# Reshaping a Nanobody for Ribosomal Protein bL21

A phenylalanine stands two places beyond a proline in large ribosomal subunit protein bL21 from Neorickettsia sennetsu, a broad nonpolar ring following a stretch rich in charged side chains. This protein is the target, and the binder is a nanobody with three variable loops, CDR1, CDR2 and CDR3.

Target sequence: MLAVVEQGSKQYLVRKGQVISVEKISAEPGKEVEISCVKCVLDEEARPHFGVGTVKAKVLAQERGEKLVIFKKRRRKNSRRRNGHRQYVTILRVTDVTL

Starting nanobody: EVQLVESGGGLVQPGGSLRLSCAASGFTDGIVSMAWYRQAPGKGRELVAGIDSDGRTYYADSVKGRFTISRDNAKNTLYLQMNSLRPEDTAVYYCAALVILDPLTQEVHIYWGQGTLVTVSS

The two are predicted to dock like this:
């Protein structure tokens, strides 16, 4: 059973046991949270059920996400850097996906 | 990004037939499943039929036996053959595609077409 969840500005396809990195959720590592925005659940026959379903996940960590230019190395180091603000992300393990 | 363009809607009498098409373009390699939804005036959007990347199909009970979904992967085109149409099939029909944007992070997006109107009336 799969779900499409939205957290922050992005959507994720998840299943029980999967680890994902999402925009920050205010919860301590070790806590279980219910994902508030479930866009659809795909049942065992891959049928989407819009607007229904419940997804729960355990918070594994709160981390700083990388600024993902991936780096073109080299250039510079110029002093004119506006410090890139790395977004905090929450690492979750999906513990339950139910209709 | 994926663009979906529906066509084939129109006015038809009860018992008639229409075939809807949805042409997909852009990043079509990431499409995991496609489906037809419909929305009648004053109602929510409801699933009509869908097809996954393995070719498995599914149908809402209200259209089972009358509608057939199919996909031409070479043309990236989704079809809905609608037979034995009834007035309650009147709706705007939307093509939808579930697309995986990044398999490493499991980021996805659901894309929708703009819809094509089907009117069933005498």
């Amino acid at each position: 059973m799969l779900a499409v969840v939205e957290q922050g500005s992005k959507q994720y396809l998840v299943r029980k046991g999967q680890v994902i990195s999402v925009e920050k959720i205010s919860a301590e590592p070790g806590k279980e949270v219910e994902i508030s925005c479930v866009k659809c659940v795909l049942d065992e026959e891959a049928r989407p059920h819009f607007g229904v379903g419940t997804v729960k996940a355990k918070v594994l960590a709160q981390e700083r996400g990388e600024k993902l230019v991936i780096f073109k190395k080299r250039r510079r180091k110029n002093s004119r850097r506006r410090n890139g603000h790395r977004q905090y992300v929450t690492i979750l393990r999906v513990t339950d996906v139910t209709l | 990004e994926v663009q979906l363009v529906e066509s084939g809607g129109g006015l038809v009498q009860p018992g008639g037939s229409l075939r809807l098409s949805c042409a997909a373009s852009g990043f079509t390699d990431g499409i995991v499943s496609m489906a037809w939804y419909r929305q009648a005036p004053g109602k929510g959007r409801e699933l009509v039929a869908g097809i996954d990347s393995d070719g498995r199909t599914y149908y809402a009970d209200s259209v089972k036996g009358r509608f057939t979904i199919s996909r031409d992967n070479a043309k990236n085109t989704l079809y809905l053959q609608m037979n034995s149409l009834r007035p309650e099939d009147t709706a705007v029909y939307y093509c939808a595609a579930l697309v995986i944007l990044d398999p490493l992070t499991q980021e996805v997006h659901i894309y929708w077409g703009q819809g094509t109107l089907v009117t069933v009336s005498s």

Every structure and binding outcome here is a model's prediction, and none comes from an assay. Residues are numbered sequentially along each chain, without an antibody numbering scheme. Each mutant is compared with the parent sequence, the best design so far. The model cannot place the starting nanobody on the target with confidence.

## 1. Positions 52 and 58

With tryptophan in place of Asp52 and glutamine in place of Tyr58, both in CDR2, the nanobody is no more likely to bind, by the model. One substitution adds an aromatic side chain and the other removes one, but neither design has a dependable interface to interpret. The parent sequence stays.

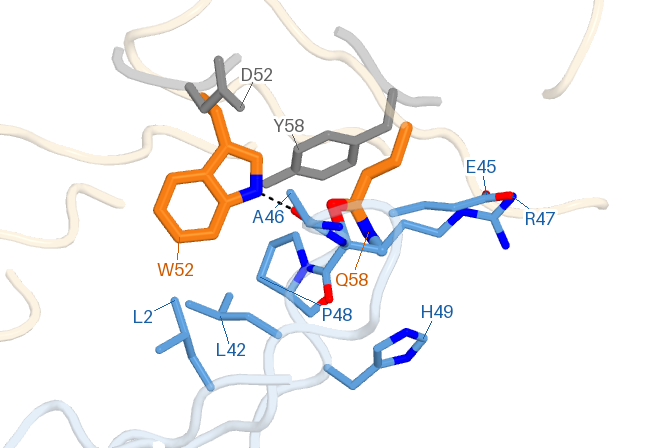
Trp52 and Gln58 in orange, with the old side chains in gray and target residues, including Ala46, Arg47 and Pro48, in blue. Only one of the repeated predictions is pictured each time, with dashes for its possible hydrogen bonds; the text goes by what most predictions agree on, which may be fewer bonds.

## 2. Positions 58 and 110

Glycine in place of Tyr58 and tryptophan in place of Ile110 leave the predicted likelihood of binding about the same. CDR2 loses a ring as CDR3 gains one, and the nanobody's placement remains uncertain. Neither substitution is kept.

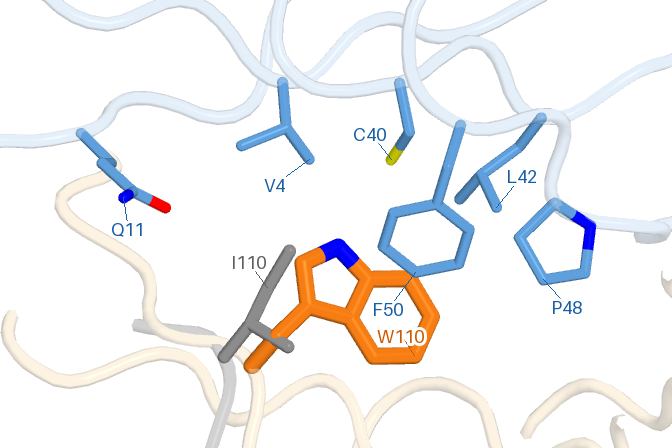
Tryptophan in place of Ile110, with target Val4, Cys40, Pro48 and Phe50.

## 3. Positions 106 and 110

This mutant has methionine in place of Gln106 and phenylalanine in place of Ile110, and the model finds it more likely to bind.

A defined interface appears. In CDR3, Met106 forms a hydrogen bond between its backbone and that of target Leu13, and also rests against that residue. Phe110 lies against target Val4, Cys40 and Phe50. A flexible thioether and a flat ring plausibly suit these nonpolar strand residues, although their contributions cannot be separated. Both enter the parent sequence.

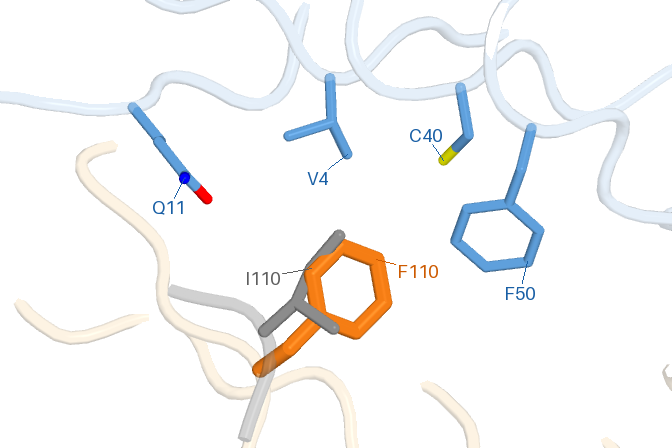
Phenylalanine in place of Ile110, with target Val4, Gln11, Cys40 and Phe50.

## 4. Positions 58, 104 and 106

Phenylalanine in place of Tyr58, isoleucine in place of Leu104 and glutamine in place of Met106 make binding far less likely, by the model.

In the parent sequence, Tyr58 lies along target Ala46, Arg47 and Pro48, Met106 meets target Leu13, and Leu104 has no consistent partner. The mutant has no reliable placement. Putting a polar amide beside a leucine is one possible cause, but any of the substitutions could contribute, and all are discarded.

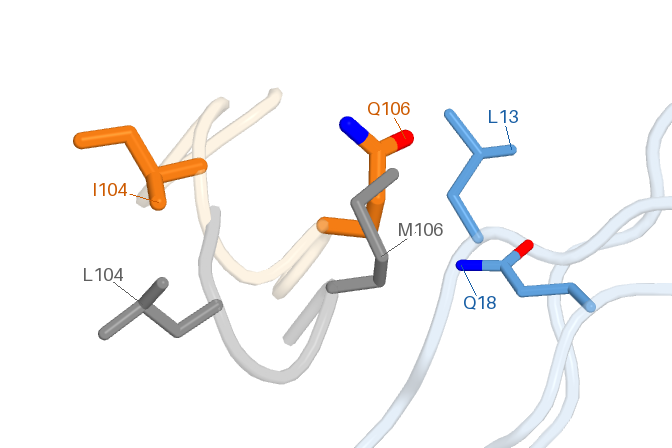
Glutamine in place of Met106 and isoleucine in place of Leu104, with target Leu13 and Gln18.

## 5. Positions 52, 54 and 106

Given asparagine in place of Asp52, glycine in place of Asp54 and glutamine in place of Met106, the model judges the nanobody less likely to bind.

Gln106 keeps the backbone hydrogen bond to target Leu13, but its packing shifts to target Gln18 and Ile20. Asn52 settles against target Ala46, binder Ile100 reaches target Leu13, and position 54 remains unengaged. Binder Leu47 loses target Pro48, and binder Glu107 loses its salt bridge to target Lys10. The losses apparently outweigh the gains, and the parent sequence stands.

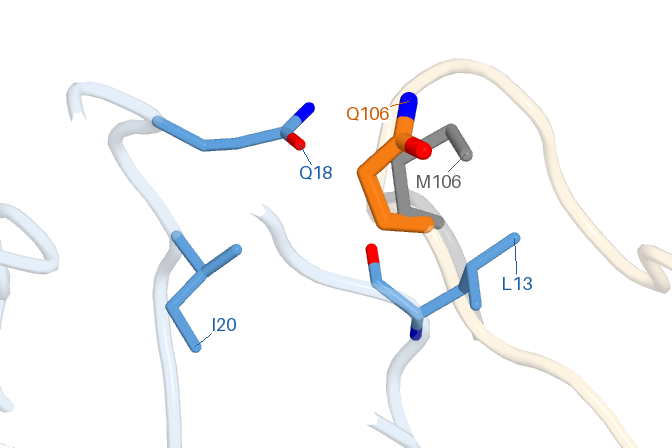
Glutamine in place of Met106, with target Leu13, Gln18 and Ile20.

## 6. Positions 30, 58 and 109

Serine in place of Gly30, phenylalanine in place of Tyr58 and arginine in place of His109 give a mutant predicted to be more likely to bind.

Phe58 covers target Ala46, Arg47 and Pro48 just as tyrosine does, suggesting that the hydroxyl is dispensable. Ser30 in CDR1 makes no lasting contact, Arg109 only grazes target Gln11, and the salt bridge from binder Glu107 to target Lys10 disappears. These contacts do not explain the gain. All three substitutions are carried forward.

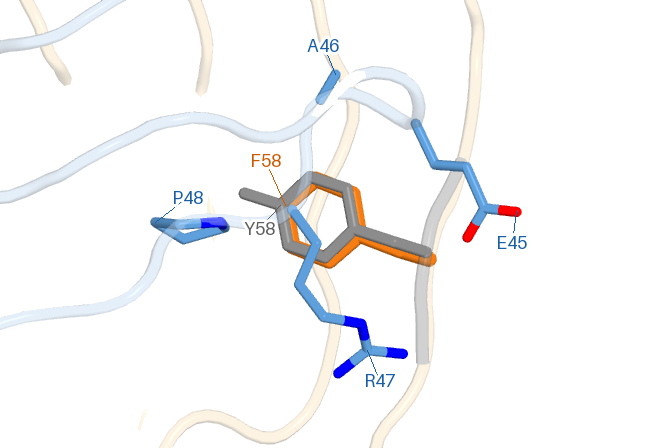
Phenylalanine in place of Tyr58, with target Glu45, Ala46, Arg47 and Pro48.

## 7. Positions 98 and 108

CDR3 receives tyrosine in place of Leu98 and tyrosine in place of Val108. By the model, binding becomes far less likely.

Both original residues touch target Val4. Val108 also nestles against target Gln11, Tyr12 and Leu13, and its backbone hydrogen-bonds to that of Gln11. Two bulky rings may overcrowd this space, though the mutant's structure is too uncertain to show it. The parent sequence is retained.

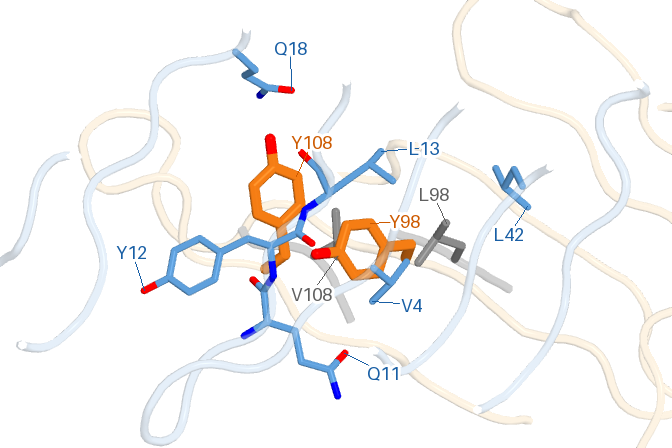
Tyrosines in place of Leu98 and Val108, with target Val4, Gln11, Tyr12 and Leu13.

## 8. Positions 56 and 110

A mutant with tyrosine in place of Arg56 and valine in place of Phe110 is far less likely to bind, according to the model.

In the parent sequence, Arg56 in CDR2 hydrogen-bonds to the backbone of Glu44 in a target loop, while Phe110 spans target Val4, Cys40 and Phe50. Tyrosine lacks arginine's flexible reach, and valine offers less surface than a ring. Either could explain why no clear interface remains, and neither is kept.

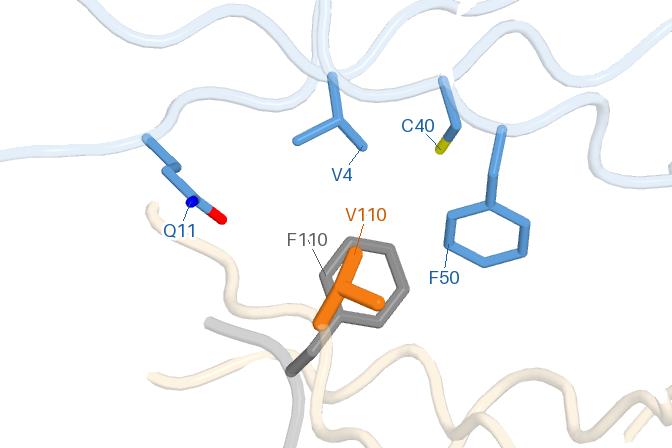
Valine in place of Phe110, with target Val4, Gln11, Cys40 and Phe50.

## 9. Positions 52 and 106

Asparagine in place of Asp52 and glutamine in place of Met106, now with Asp54 untouched, make the nanobody less likely to bind in the model.

Position 52 trades packing against target Ala46 for a hydrogen bond to the backbone of target Glu45. Gln106 keeps the backbone bond to target Leu13 but leans on target Gln18 instead. Binder Leu98 loses target Val4. Binder Leu47 gains contact with target Arg47, and binder Lys64 no longer holds its positive charge near that arginine.

As in mutant 5, lost nonpolar contact between position 106 and target Leu13 is a plausible cause, but Asn52 is present both times. The parent sequence is unchanged.

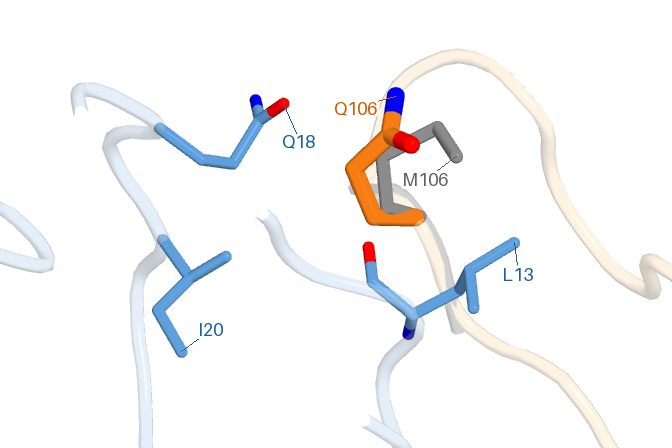
Glutamine in place of Met106, shown beside target Leu13, Gln18 and Ile20.

## 10. Positions 30, 104 and 110

With glycine in place of Ser30, isoleucine in place of Leu104 and tryptophan in place of Phe110, binding is predicted to be less likely.

Trp110 retains target Cys40 and Phe50 but exchanges target Val4 for Pro48, so the larger ring may fit the patch less well. Ile104 brushes target Lys67, and Gly30 has no regular partner. Target Arg47 again gains binder Leu47 as a neighbour and loses binder Lys64. No single cause is isolated, and the mutant is set aside.

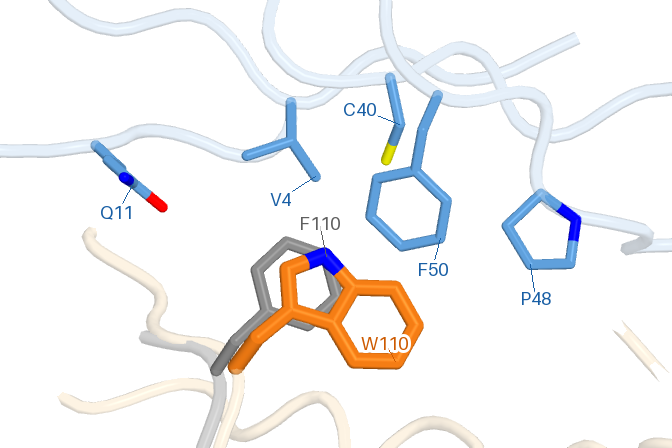
Tryptophan in place of Phe110, with target Val4, Cys40, Pro48 and Phe50.

## 11. Positions 58 and 59

Leucine in place of Phe58 and glutamine in place of Tyr59 yield a nanobody that the model rates far less likely to bind.

In the parent sequence, Phe58 covers target Ala46 through Pro48, and Tyr59 uses its backbone to hydrogen-bond with target Arg47. The mutant cannot be placed reliably. Glutamine could supply the same backbone bond, which suggests that the loss of one or both rings matters, for packing or for the shape of CDR2. Both substitutions are dropped.

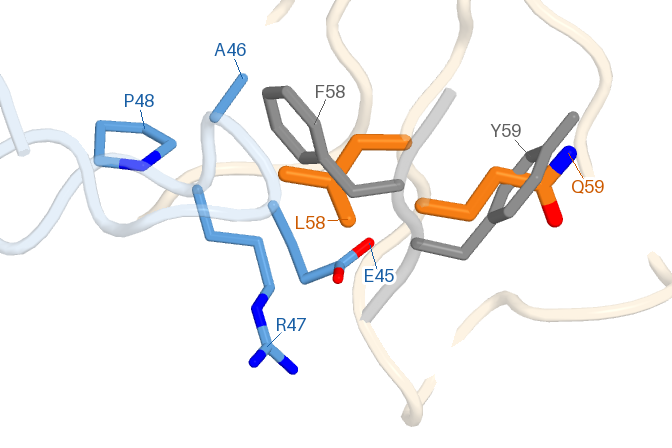
Leucine in place of Phe58 and glutamine in place of Tyr59, with target Glu45 through Pro48.

## 12. Positions 100 and 103

CDR3 takes leucine in place of Ile100 and arginine in place of Pro103. The resulting mutant is more likely to bind, by the model.

Neither position consistently touches the target before or after, so contacts offer no explanation. Replacing a rigid proline and a beta-branched isoleucine might help the loop adopt a suitable shape, but that is conjecture. Both substitutions join the parent sequence.

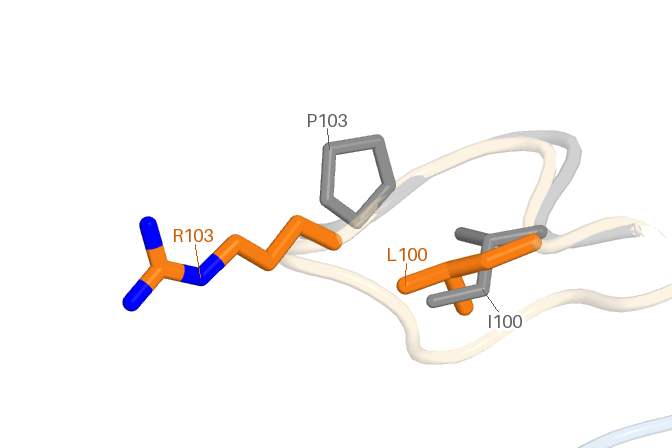
Leucine in place of Ile100 and arginine in place of Pro103, with no target residue near enough to draw.

## 13. Positions 105 and 108

Methionine in place of Thr105 and histidine in place of Val108 leave the nanobody far less likely to bind, as modelled.

Thr105 only skims target Tyr12 and Ile20, whereas Val108 sits among target Val4, Gln11, Tyr12 and Leu13. As in mutant 7, a larger side chain at 108 accompanies the loss of a defined interface. Space there is probably tight, although neither mutant changes that position alone. The parent sequence stays.

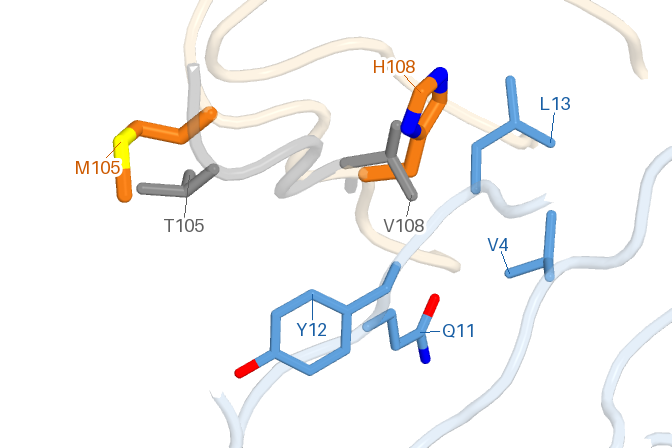
Histidine in place of Val108 and methionine in place of Thr105, with target Val4, Gln11, Tyr12 and Leu13.

## 14. Positions 56, 58 and 110

This mutant combines tyrosine in place of Arg56, threonine in place of Phe58 and serine in place of Phe110. The model considers it far less likely to bind.

Small polar side chains replace the rings that cover target Ala46 through Pro48 and target Val4 and Phe50. The arginine that bonds to target Glu44 also goes. Removing so much at once probably accounts for the uncertain placement, and nothing is carried forward.

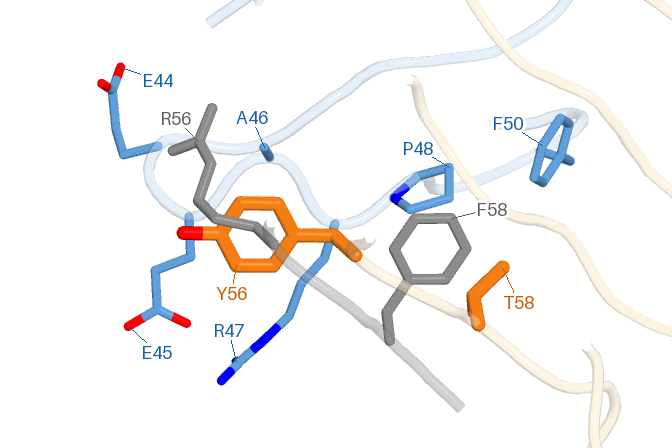
Threonine in place of Phe58 and tyrosine in place of Arg56, with target Glu44 through Pro48 and Phe50.

## 15. Positions 29, 106 and 109

With serine in place of Asp29, glycine in place of Met106 and glutamate in place of Arg109, the model makes binding far less likely.

In the parent sequence, Asp29 has no stable contact and Arg109 scarcely reaches target Gln11, while Met106 lies against target Leu13 and Gln18. Glycine removes that side chain and may loosen the backbone that pairs with Leu13, though the charge changes could also matter. The mutant has no trustworthy placement and is discarded.

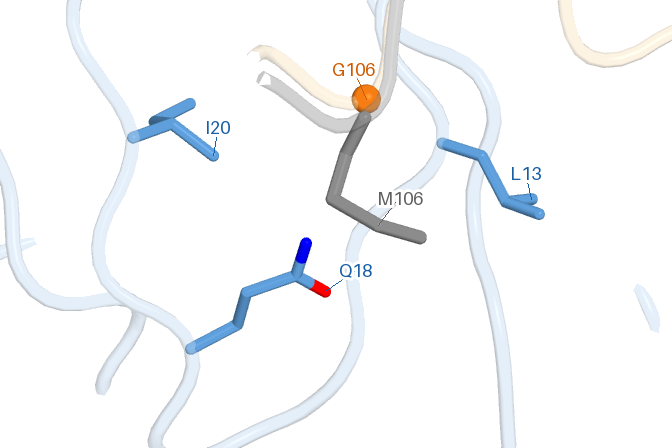
Glycine in place of Met106, with target Leu13, Gln18 and Ile20.

## The resulting design and what the target favors

The best design is mutant 12, which differs from the start by Ser30, Phe58, Leu100, Arg103, Met106, Arg109 and Phe110. By the model, it is far more likely to bind than the starting nanobody, and its interface is predicted with moderate confidence.

Final nanobody: EVQLVESGGGLVQPGGSLRLSCAASGFTDSIVSMAWYRQAPGKGRELVAGIDSDGRTFYADSVKGRFTISRDNAKNTLYLQMNSLRPEDTAVYYCAALVLLDRLTMEVRFYWGQGTLVTVSS

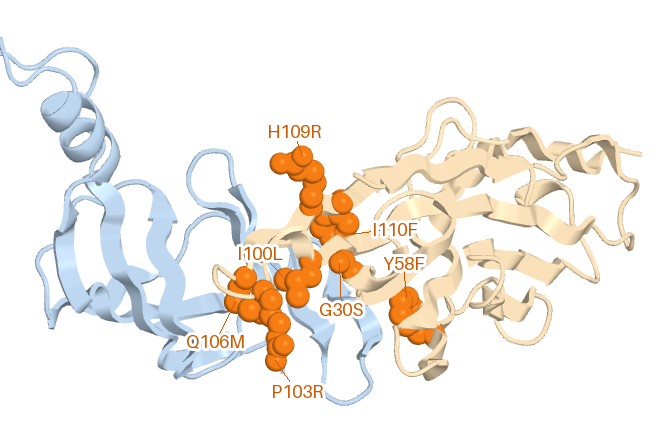
The whole final complex, with the target pale blue, the binder pale orange and side chains that differ from the start as orange spheres.

The predictions favor a CDR3 that pairs its backbone with target Gln11 and Leu13 and covers the neighbouring surface with nonpolar side chains. These are methionine at 106 against target Leu13, a compact valine at 108, and phenylalanine at 110 across target Val4 and Phe50. Binder Val32, Leu98 and framework Tyr37 add packing on the same target residues.

In CDR2, they favor an aromatic ring at 58 along target Ala46, Arg47 and Pro48, supported by binder Asp52 and framework Leu47, with Arg56 reaching the backbone of target Glu44.

Because every mutant carries several substitutions, each preference remains an inference. On that footing, the predictions argue against glutamine or glycine at 106, bulky rings at 98 and 108, a small side chain or tryptophan at 110, and a nonaromatic residue at 58.